# A nanobody against a bacterial GYD domain protein

The target is a bacterial GYD domain-containing protein, and the sequence used here may be a single domain of it. The site is a mostly helical surface with both charged and nonpolar patches, and the binder is a 124-residue nanobody (VHH). All structures and binding effects described here are computed, and none come from measurement.

Target sequence: MATYAVLYKYTAEGAKNIRDSVKRAGRIRQENARAGFKVRDVFWTQGSYDMLAIVEAPSEEAMMGAMLNVVAAGNVTSTIMRAFDATEMSRILAQTLPLSQVPKAGSGKARKAAARA

Starting nanobody: QVQLQESGGGLVQAGGSLRLSCATSTHIPSFATMAWFRQAPGKEREFVAVLFWASGDTDYANSVKNRFTISRDNAKNTVYLQMNSLKPEDTAVYYCAARVGGFGFDDEKYYNNWGQGTQVTVSS

Co-folded model of the target and the binder:
């Protein structure tokens, strides 16, 4: 299972039915769970996008296929982003940035880099 | 694209049984949703049954519940519709359909792969 962040914009057609958006999101969660997709969170957003969903899907192919079907229905457009949590990101960093990159103590003071997270 | 081919249609007397098959040209992925729809002459196409490949869950239109059973054979990439206690009202062309995802599982607009259909005729 992989995590995705999905941003939506309503089409003109989708905006006509906006009053049903909360009820529709509940159906989306329940019905997609039967198909092996977990809709973890749904938010309605201000600004350039109208909704955000956090979705767990079995594969990139599955996520893309499901989203093509949703977009083809004509109520929204979407942008799909593969998302990594802290545990996944830690594994990636361990494979990419070996711990041996820490400078040896020597003639100078070891400089501590401030973390922004 | 996945090609779907229905078979098993025919003429049967009321109260009889038929089993429809829907074979695919390729492997059915675990995230597939497979369904049967039907269309009687002069009527809109309507939902009959669905099978979610990932969970094995099934669902049915109220008009066929307890008479029809959707099932699968994973090894053969085949979906079946067992139709028992057939009525003249079940006379229609039956279509196999496929999609990804679950939302709107009973709405034909969410299905993008369709078979050619097989005729089922139930005589009184």
């Amino acid at each position: 299972m992989a995590t995705y962040a999905v941003l939506y914009k309503y089409t003109a057609e989708g905006a006509k039915n906006i009053r049903d958006s909360v009820k529709r999101a509940g159906r989306i969660r329940q019905e997609n769970a039967r198909a092996g997709f977990k809709v973890r969170d749904v938010f309605w957003t201000q600004g350039s996008y109208d909704m955000l969903a956090i979705v767990e899907a079995p594969s990139e192919e599955a996520m893309m296929g499901a989203m093509l079907n949703v977009v083809a229905a004509g109520n929204v457009t979407s942008t799909i982003m593969r998302a990594f949590d802290a545990t996944e990101m830690s594994r990636i960093l361990a494979q990419t940035l070996p711990l041996s990159q820490v400078p040896k103590a020597g003639s100078g003071k070891a400089r501590k880099a401030a973390a922004r997270a | 694209q996945v090609q779907l081919q229905e078979s098993g249609g025919g003429l049967v007397q009321a109260g009889g049984s038929l089993r429809l098959s829907c074979a695919t040209s390729t492997h059915i992925p675990s995230f597939a949703t497979m369904a049967w729809f039907r269309q009687a002459p002069g009527k809109e196409r309507e939902f009959v049954a669905v099978l979610f490949w990932a969970s094995g869950d099934t669902d049915y239109a109220n008009s066929v519940k307890n008479r029809f059973t959707i099932s699968r054979d994973n090894a053969k990439n085949t979906v079946y519709l067992q139709m028992n206690s057939l009525k003249p009202e079940d006379t229609a062309v039956y279509y196999c359909a496929a999609r990804v995802g679950g939302f709107g599982f009973d709405d034909e607009k969410y299905y993008n792969n369709w078979g050619q259909g097989t005729q089922v005729t139930v005589s009184s």

Residues are numbered sequentially along each chain, without an antibody numbering scheme. In the starting model, the binder's CDR1 meets target Phe37 and Ala62, while CDR2 gathers around target Arg34 and Ala35. CDR3 spans two helical stretches of the target, Arg24 to Asn32 and Ala62 to Ala73. Each variant makes two changes to the best design so far and is compared with that design.

## The base of CDR3 and target Asn69

The first variant changes binder Ala32 to Tyr and Asn112 to Leu, and the predicted verdict is improved binding. In CDR3, Asn112 hydrogen-bonds to target Asn69. Leucine gives up that bond and instead rests against both Asn69 and target Ala72. An exposed hydrogen bond competes with water, so nonpolar contact may be worth more here. Position 32, in CDR1, has no steady target contact before or after, though an indirect effect is possible. Both changes are carried forward.

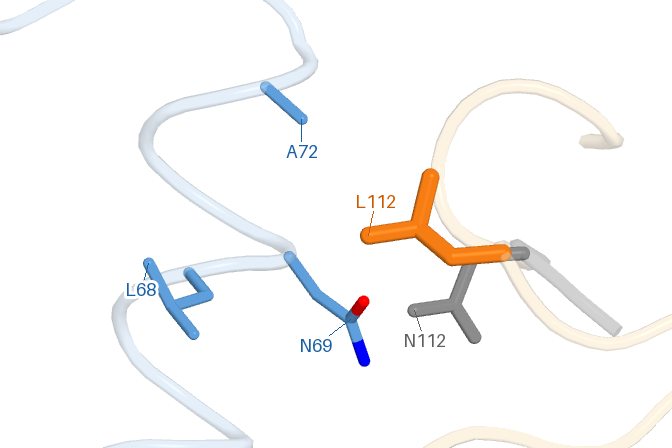
Asn112 to Leu beside target Leu68, Asn69 and Ala72, with the old side chain in gray, the new one in orange and target residues in blue. Dashes in these pictures mark polar contacts in a single prediction; the description keeps to bonds found in a majority of the models.

## CDR2 and the charged target helix

For binder Phe52 to Tyr with Asp106 to Glu, the predicted binding outlook is negative. Tyr52 in CDR2 lies against target Arg34 and Ala35, as phenylalanine does. In CDR3, Asp106 only grazes target Arg27, whereas the longer glutamate forms a salt bridge with it but also comes close to target Glu31. Repulsion there may offset the new bridge. Elsewhere, binder Val100 loses target Phe37, and binder Phe103 trades Arg27 for Val70. Neither change is kept.

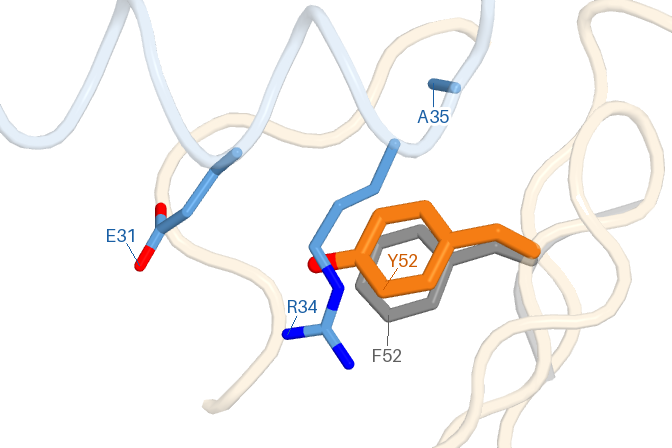
Phe52 to Tyr, shown with target Glu31, Arg34 and Ala35.

According to the calculation, binder Asp57 to Trp with Lys109 to Thr appears to compromise binding severely. The variant cannot be placed reliably on the target, so its contacts are unknown. Asp57 normally forms a salt bridge with target Arg34, which neutral tryptophan cannot replace. Threonine is also much shorter than Lys109, which leans on target Ala73. Either difference could matter, and both changes are dropped.

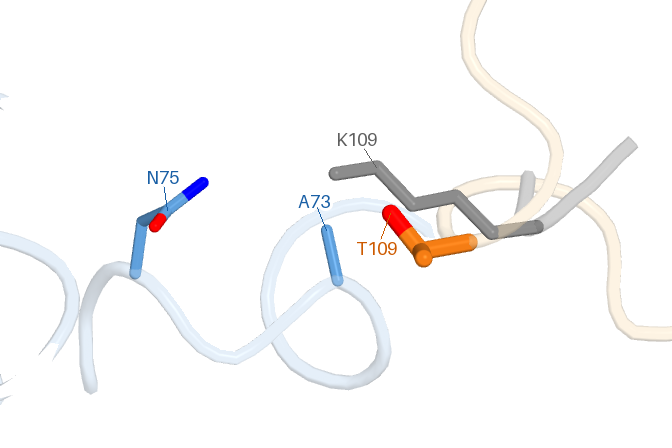
Lys109 to Thr, shown with target Ala73 and Asn75.

## CDR3 along target Gly65 to Ala73

With binder Val100 to Ala and Lys109 to Arg, the interface is predicted to become stronger. Val100 touches target Phe37, Ala62, Gly65 and Ala66, and its backbone hydrogen-bonds to Asn69. Alanine retains only Gly65 and Ala66. Arg109 keeps lysine's charge and its contact with Ala73, while binder Arg99 now settles against Asn69. The contacts alone do not explain the gain, though a smaller residue at 100 may let the loop sit more comfortably on the helix. Both changes join the best design so far.

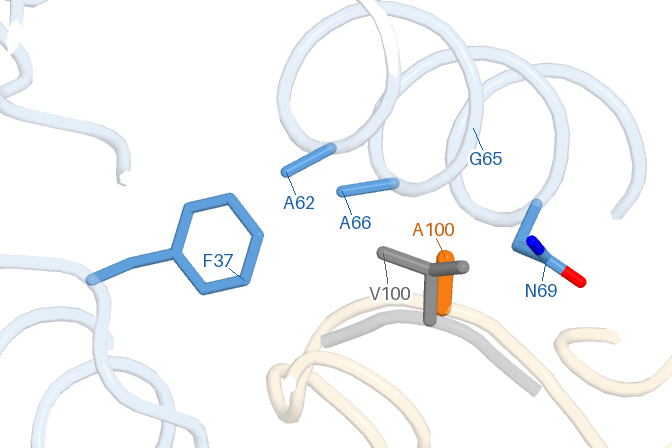
Val100 to Ala, shown with target Phe37, Ala62, Gly65, Ala66 and Asn69.

In the presence of binder Ser30 to Met and Gly101 to Leu, predicted binding appears greatly diminished. No dependable binding arrangement emerges. Ser30 in CDR1 only brushes target Ala35, and Gly101 lies just within reach of Ala35, Phe37 and Ala66. Light contact need not mean spare room: leucine may crowd the target or prevent a backbone turn that glycine allows. Methionine's share is unknown, and the variant is set aside.

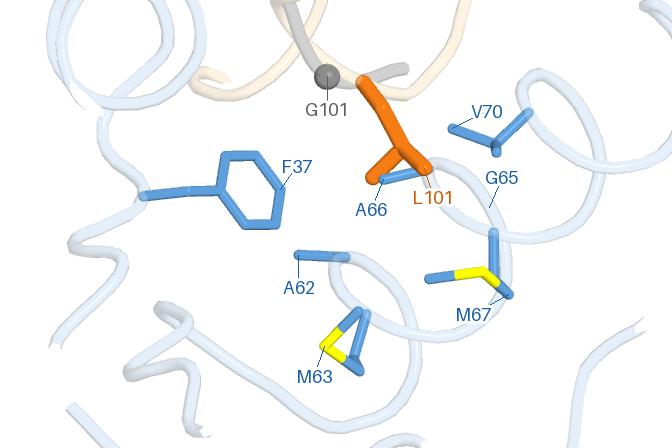
Gly101 to Leu, with the variant laid onto the earlier design's pose near target Phe37, Ala62, Gly65, Ala66 and Val70.

## Target Arg27 and Arg34

The computed verdict on binder Phe52 to Tyr with Asp106 to Asn is reduced binding. In the best design so far, Asp106 now forms a salt bridge with target Arg27, while neutral asparagine makes only glancing contact. Tyr52 again keeps Arg34 and Ala35. Binder Asp57 adds close contact with Arg34, but the backbone of binder Phe103 loses its hydrogen bond to target Asn32. The missing charge is a plausible cause, although Tyr52 is common to both weaker variants and could itself be responsible. Neither change is kept.

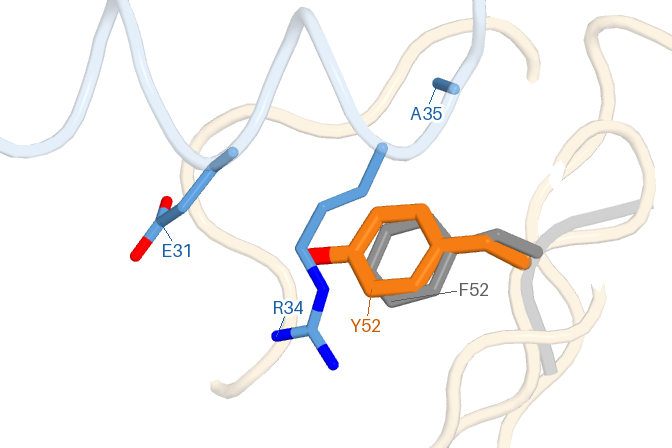
Phe52 to Tyr beside target Glu31, Arg34 and Ala35.

## The residues flanking target Asn69

For binder Arg99 to Tyr with Tyr111 to Asn, the predicted outlook is strongly negative. The model gives no trustworthy placement. Arg99 lies against target Asn69, which Tyr111 touches only lightly. Both sit near the base of CDR3, so replacing a flexible arginine with a ring while removing another ring may disturb the loop's support. The variant is discarded.

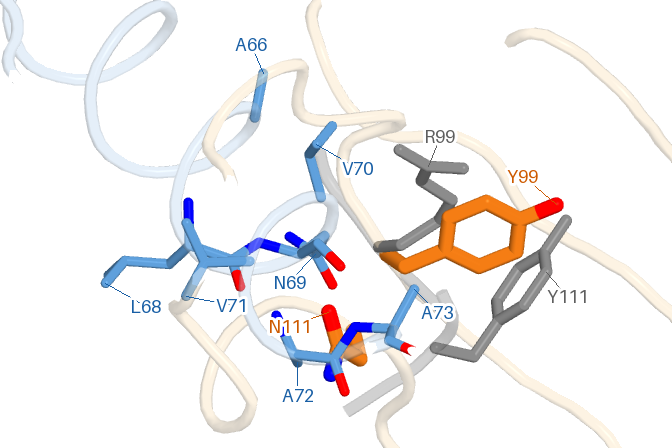
Arg99 to Tyr and Tyr111 to Asn, laid onto the earlier design's pose near target Ala66, Asn69, Val70 and Ala73.

## The surface around target Glu31 and Arg34

In the calculation, binder Phe52 to Gly with Phe105 to Arg appears to weaken binding sharply. How this variant would sit is unresolved. Glycine removes the ring covering target Arg34 and Ala35, and arginine replaces the ring resting on Glu31. Arginine could in principle pair with Glu31, but target Arg27 and Arg34 are nearby on the same helix and may repel it. Both phenylalanines stay.

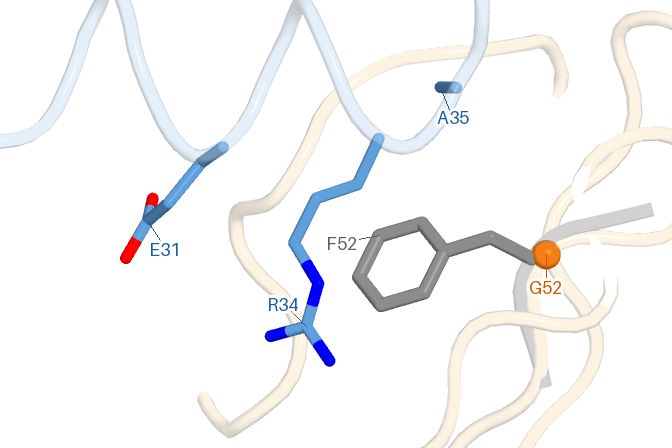
Phe52 to Gly, with the variant laid onto the earlier design's pose beside target Glu31, Arg34 and Ala35.

With binder Asp59 to Arg and Phe103 to Ser, the interface is expected to become much weaker. The prediction does not settle on a convincing complex. Asp59 forms a salt bridge with target Arg34, so reversing its charge probably turns attraction into repulsion. Phe103 covers target Arg24 and Ile28, with a backbone hydrogen bond to Asn32. Serine could keep that bond but offers little nonpolar surface. Both changes are rejected.

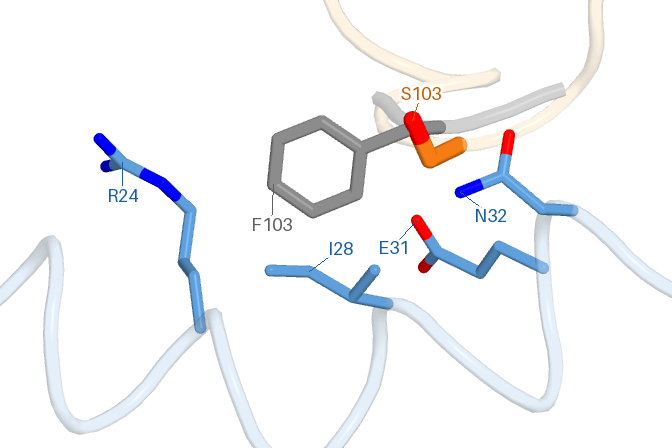
Phe103 to Ser, with the variant laid onto the earlier design's pose beside target Arg24, Ile28, Glu31 and Asn32.

In the presence of binder Asp59 to Glu and Phe105 to Asn, modelled binding appears heavily diminished. Again the placement is too uncertain to read contacts from. Glutamate preserves the charge facing target Arg34, but its extra length may spoil the salt bridge's geometry. Asparagine lacks the broad face that Phe105 lays on Glu31. The effects cannot be separated, and neither change is kept.

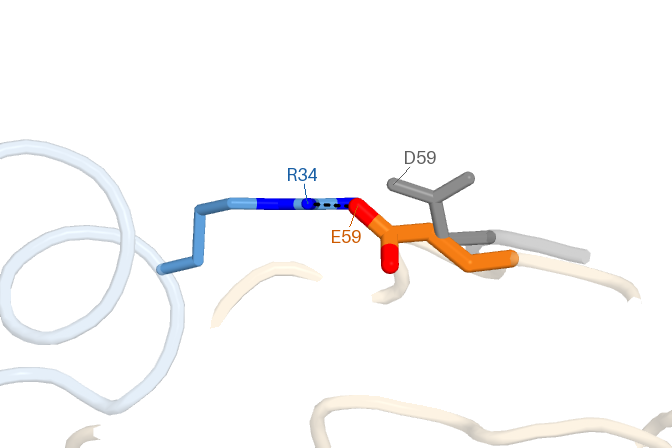
Asp59 to Glu, shown with target Arg34.

The predicted verdict on binder Phe52 to Val with Ser55 to Lys is greatly reduced binding. No reliable complex is obtained. Valine has less reach than the ring lying over target Arg34 and Ala35. Ser55 nestles against Arg34 and hydrogen-bonds to its backbone, whereas lysine would bring a long, positive side chain beside that arginine. CDR2 remains as it was.

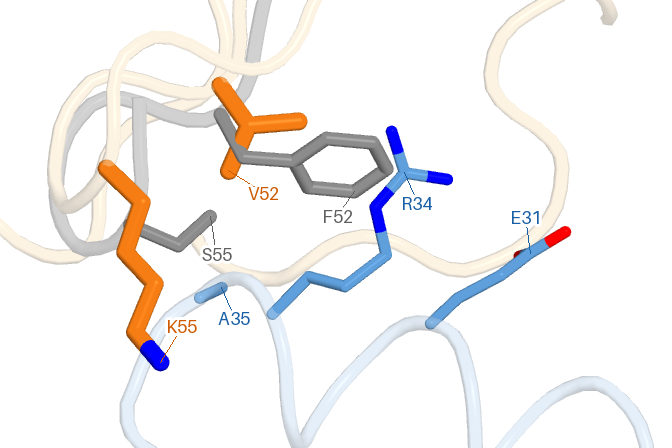
Phe52 to Val and Ser55 to Lys, shown with target Glu31, Arg34 and Ala35.

## Target Ala35 and Phe37

For binder Phe31 to Arg with Ala54 to Val, the computed outlook is very unfavorable. The binder's position on the target becomes uncertain. Phe31 in CDR1 sits against target Phe37, Glu61 and Ala62, a largely nonpolar patch that may suit arginine poorly despite the glutamate. Ala54 meets target Ala35, where branched valine may be too bulky. Both changes are dropped.

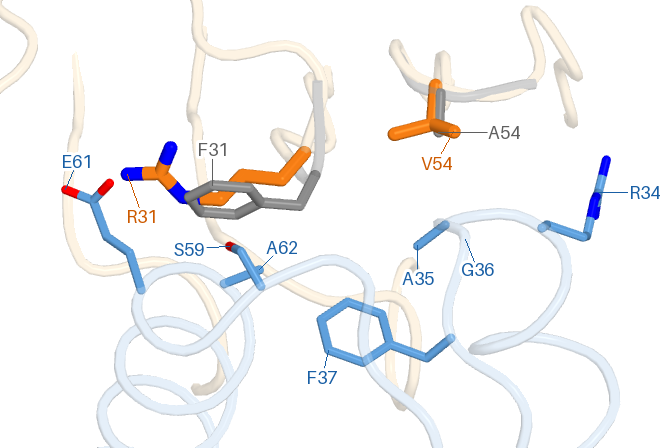
Phe31 to Arg and Ala54 to Val, shown with target Ala35, Phe37, Glu61 and Ala62.

## The CDR3 aromatics

By the calculation, binder Phe105 to Trp with Tyr110 to Gln appears to compromise binding badly. Trp105 stays against target Glu31 and adds a hydrogen bond to it. Gln110 hydrogen-bonds to target Asn69 through its side chain and backbone, and binder Arg99 also bonds to Asn69. However, Tyr110's contacts with target Val70 and Ala73 disappear. Close contact is also lost between binder Ser55 and Arg34, binder Ala100 and Ala66, and binder Phe103 and Arg24. The new hydrogen bonds seem not to repay this looser fit, and the variant is not kept.

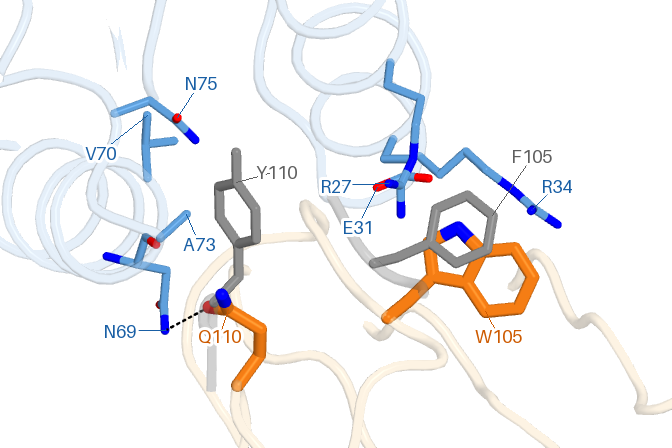
Tyr110 to Gln and Phe105 to Trp, shown with target Glu31, Asn69, Val70 and Ala73.

## CDR1 and target Phe37

With binder Phe31 to Ile and Asp106 to Gly, the interface is predicted to become far weaker. The model finds no credible placement. Isoleucine is nonpolar but lacks the flat ring that meets target Phe37, Glu61 and Ala62. Glycine removes the salt bridge to Arg27 and may loosen CDR3. Neither change is carried forward.

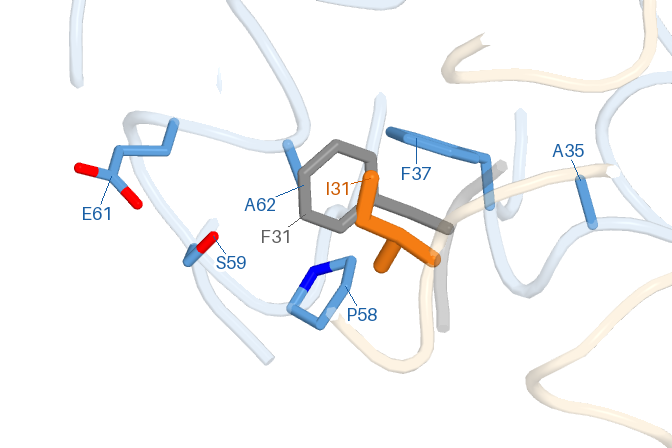
Phe31 to Ile, shown with target Phe37, Glu61 and Ala62.

In the presence of binder Phe31 to Tyr and Trp53 to Tyr, predicted binding appears enhanced. Tyr31 keeps an aromatic ring against target Phe37 and Ala62, though it no longer touches Glu61. Position 53 in CDR2 has no steady target contact with either side chain. Elsewhere, binder Arg109 gains a backbone-to-backbone hydrogen bond with target Ala73, and binder Phe103 loses Arg24. A small shift in seating may account for the gain, but neither change can be credited alone. Both enter the best design so far.

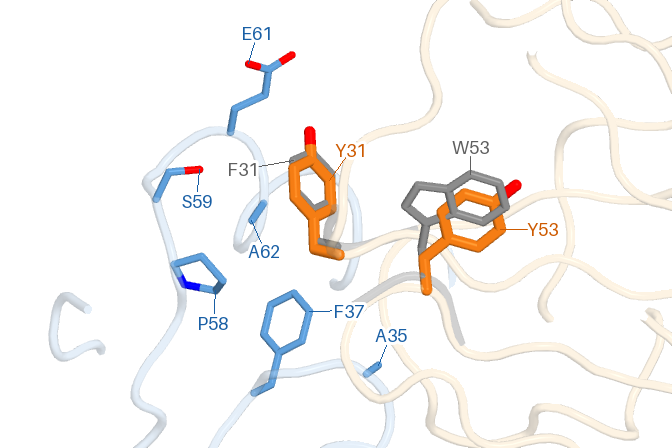
Phe31 to Tyr and Trp53 to Tyr, shown with target Phe37, Glu61 and Ala62.

## Target Ala35 and Ala73

The modelled verdict on binder Ala54 to Pro with Arg109 to Ser is much reduced binding. Pro54 keeps target Ala35 and adds Gly36. Ser109 still touches target Ala73 but loses the backbone hydrogen bond to it. Binder Ala100 regains its backbone bond to Asn69 and binder Phe103 regains Arg24, while binder Tyr31 loses target Phe37. These exchanges do not clearly explain so large a drop, although proline may distort CDR2 and serine may be too short. Both changes are dropped.

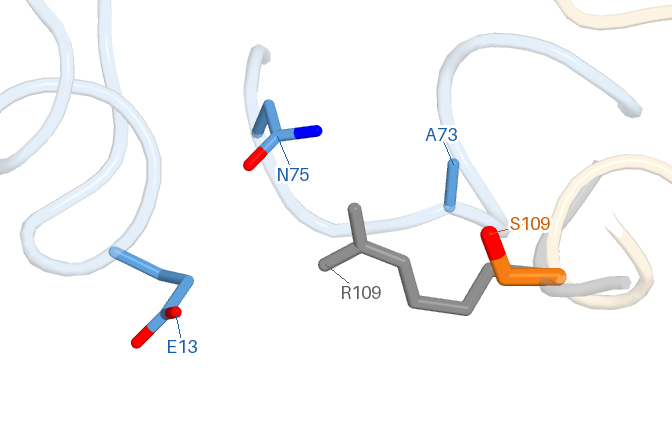
Arg109 to Ser, shown with target Glu13, Ala73 and Asn75.

## The resulting complex

The best design overall carries Phe31 to Tyr, Ala32 to Tyr, Trp53 to Tyr, Val100 to Ala, Lys109 to Arg and Asn112 to Leu. Its predicted binding is far better than that of the starting nanobody, although the modelled interface is only moderately certain.

Final nanobody: QVQLQESGGGLVQAGGSLRLSCATSTHIPSYYTMAWFRQAPGKEREFVAVLFYASGDTDYANSVKNRFTISRDNAKNTVYLQMNSLKPEDTAVYYCAARAGGFGFDDERYYLNWGQGTQVTVSS

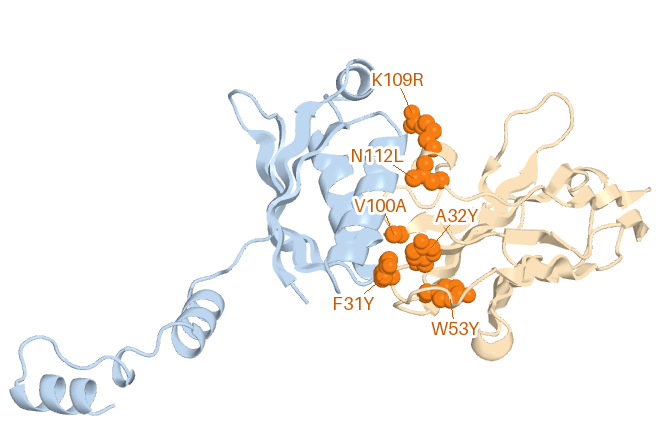
The whole final complex, with the target in pale blue, the binder in pale orange and side chains that differ from the start as orange spheres.

## What the target wants from a binder

Because the changes come in pairs, preferences at single positions are inferences. Around target Arg34 and Ala35, the predictions favor an intact CDR2 cluster: Phe52 as a cover, small Ala54 and Ser55, and acidic Asp57 and Asp59. On the same target helix, they favor binder Phe103 over Arg27 and Ile28, Phe105 over Glu31, and Asp106 paired with Arg27.

At target Phe37 and Ala62, they favor an aromatic ring at binder position 31. Along target Gly65 to Ala73, they favor small Ala100 and Gly101, long basic side chains at 99 and 109, and the nonpolar surfaces of Tyr110 and Leu112.

The predictions argue against bringing positive charge near target Arg34, adding bulk at binder 54 or 101, shortening 109, or removing the interface's aromatic rings. Extra hydrogen bonds or salt bridges do not by themselves improve predicted binding, especially when they arrive with a looser fit or a nearby like charge.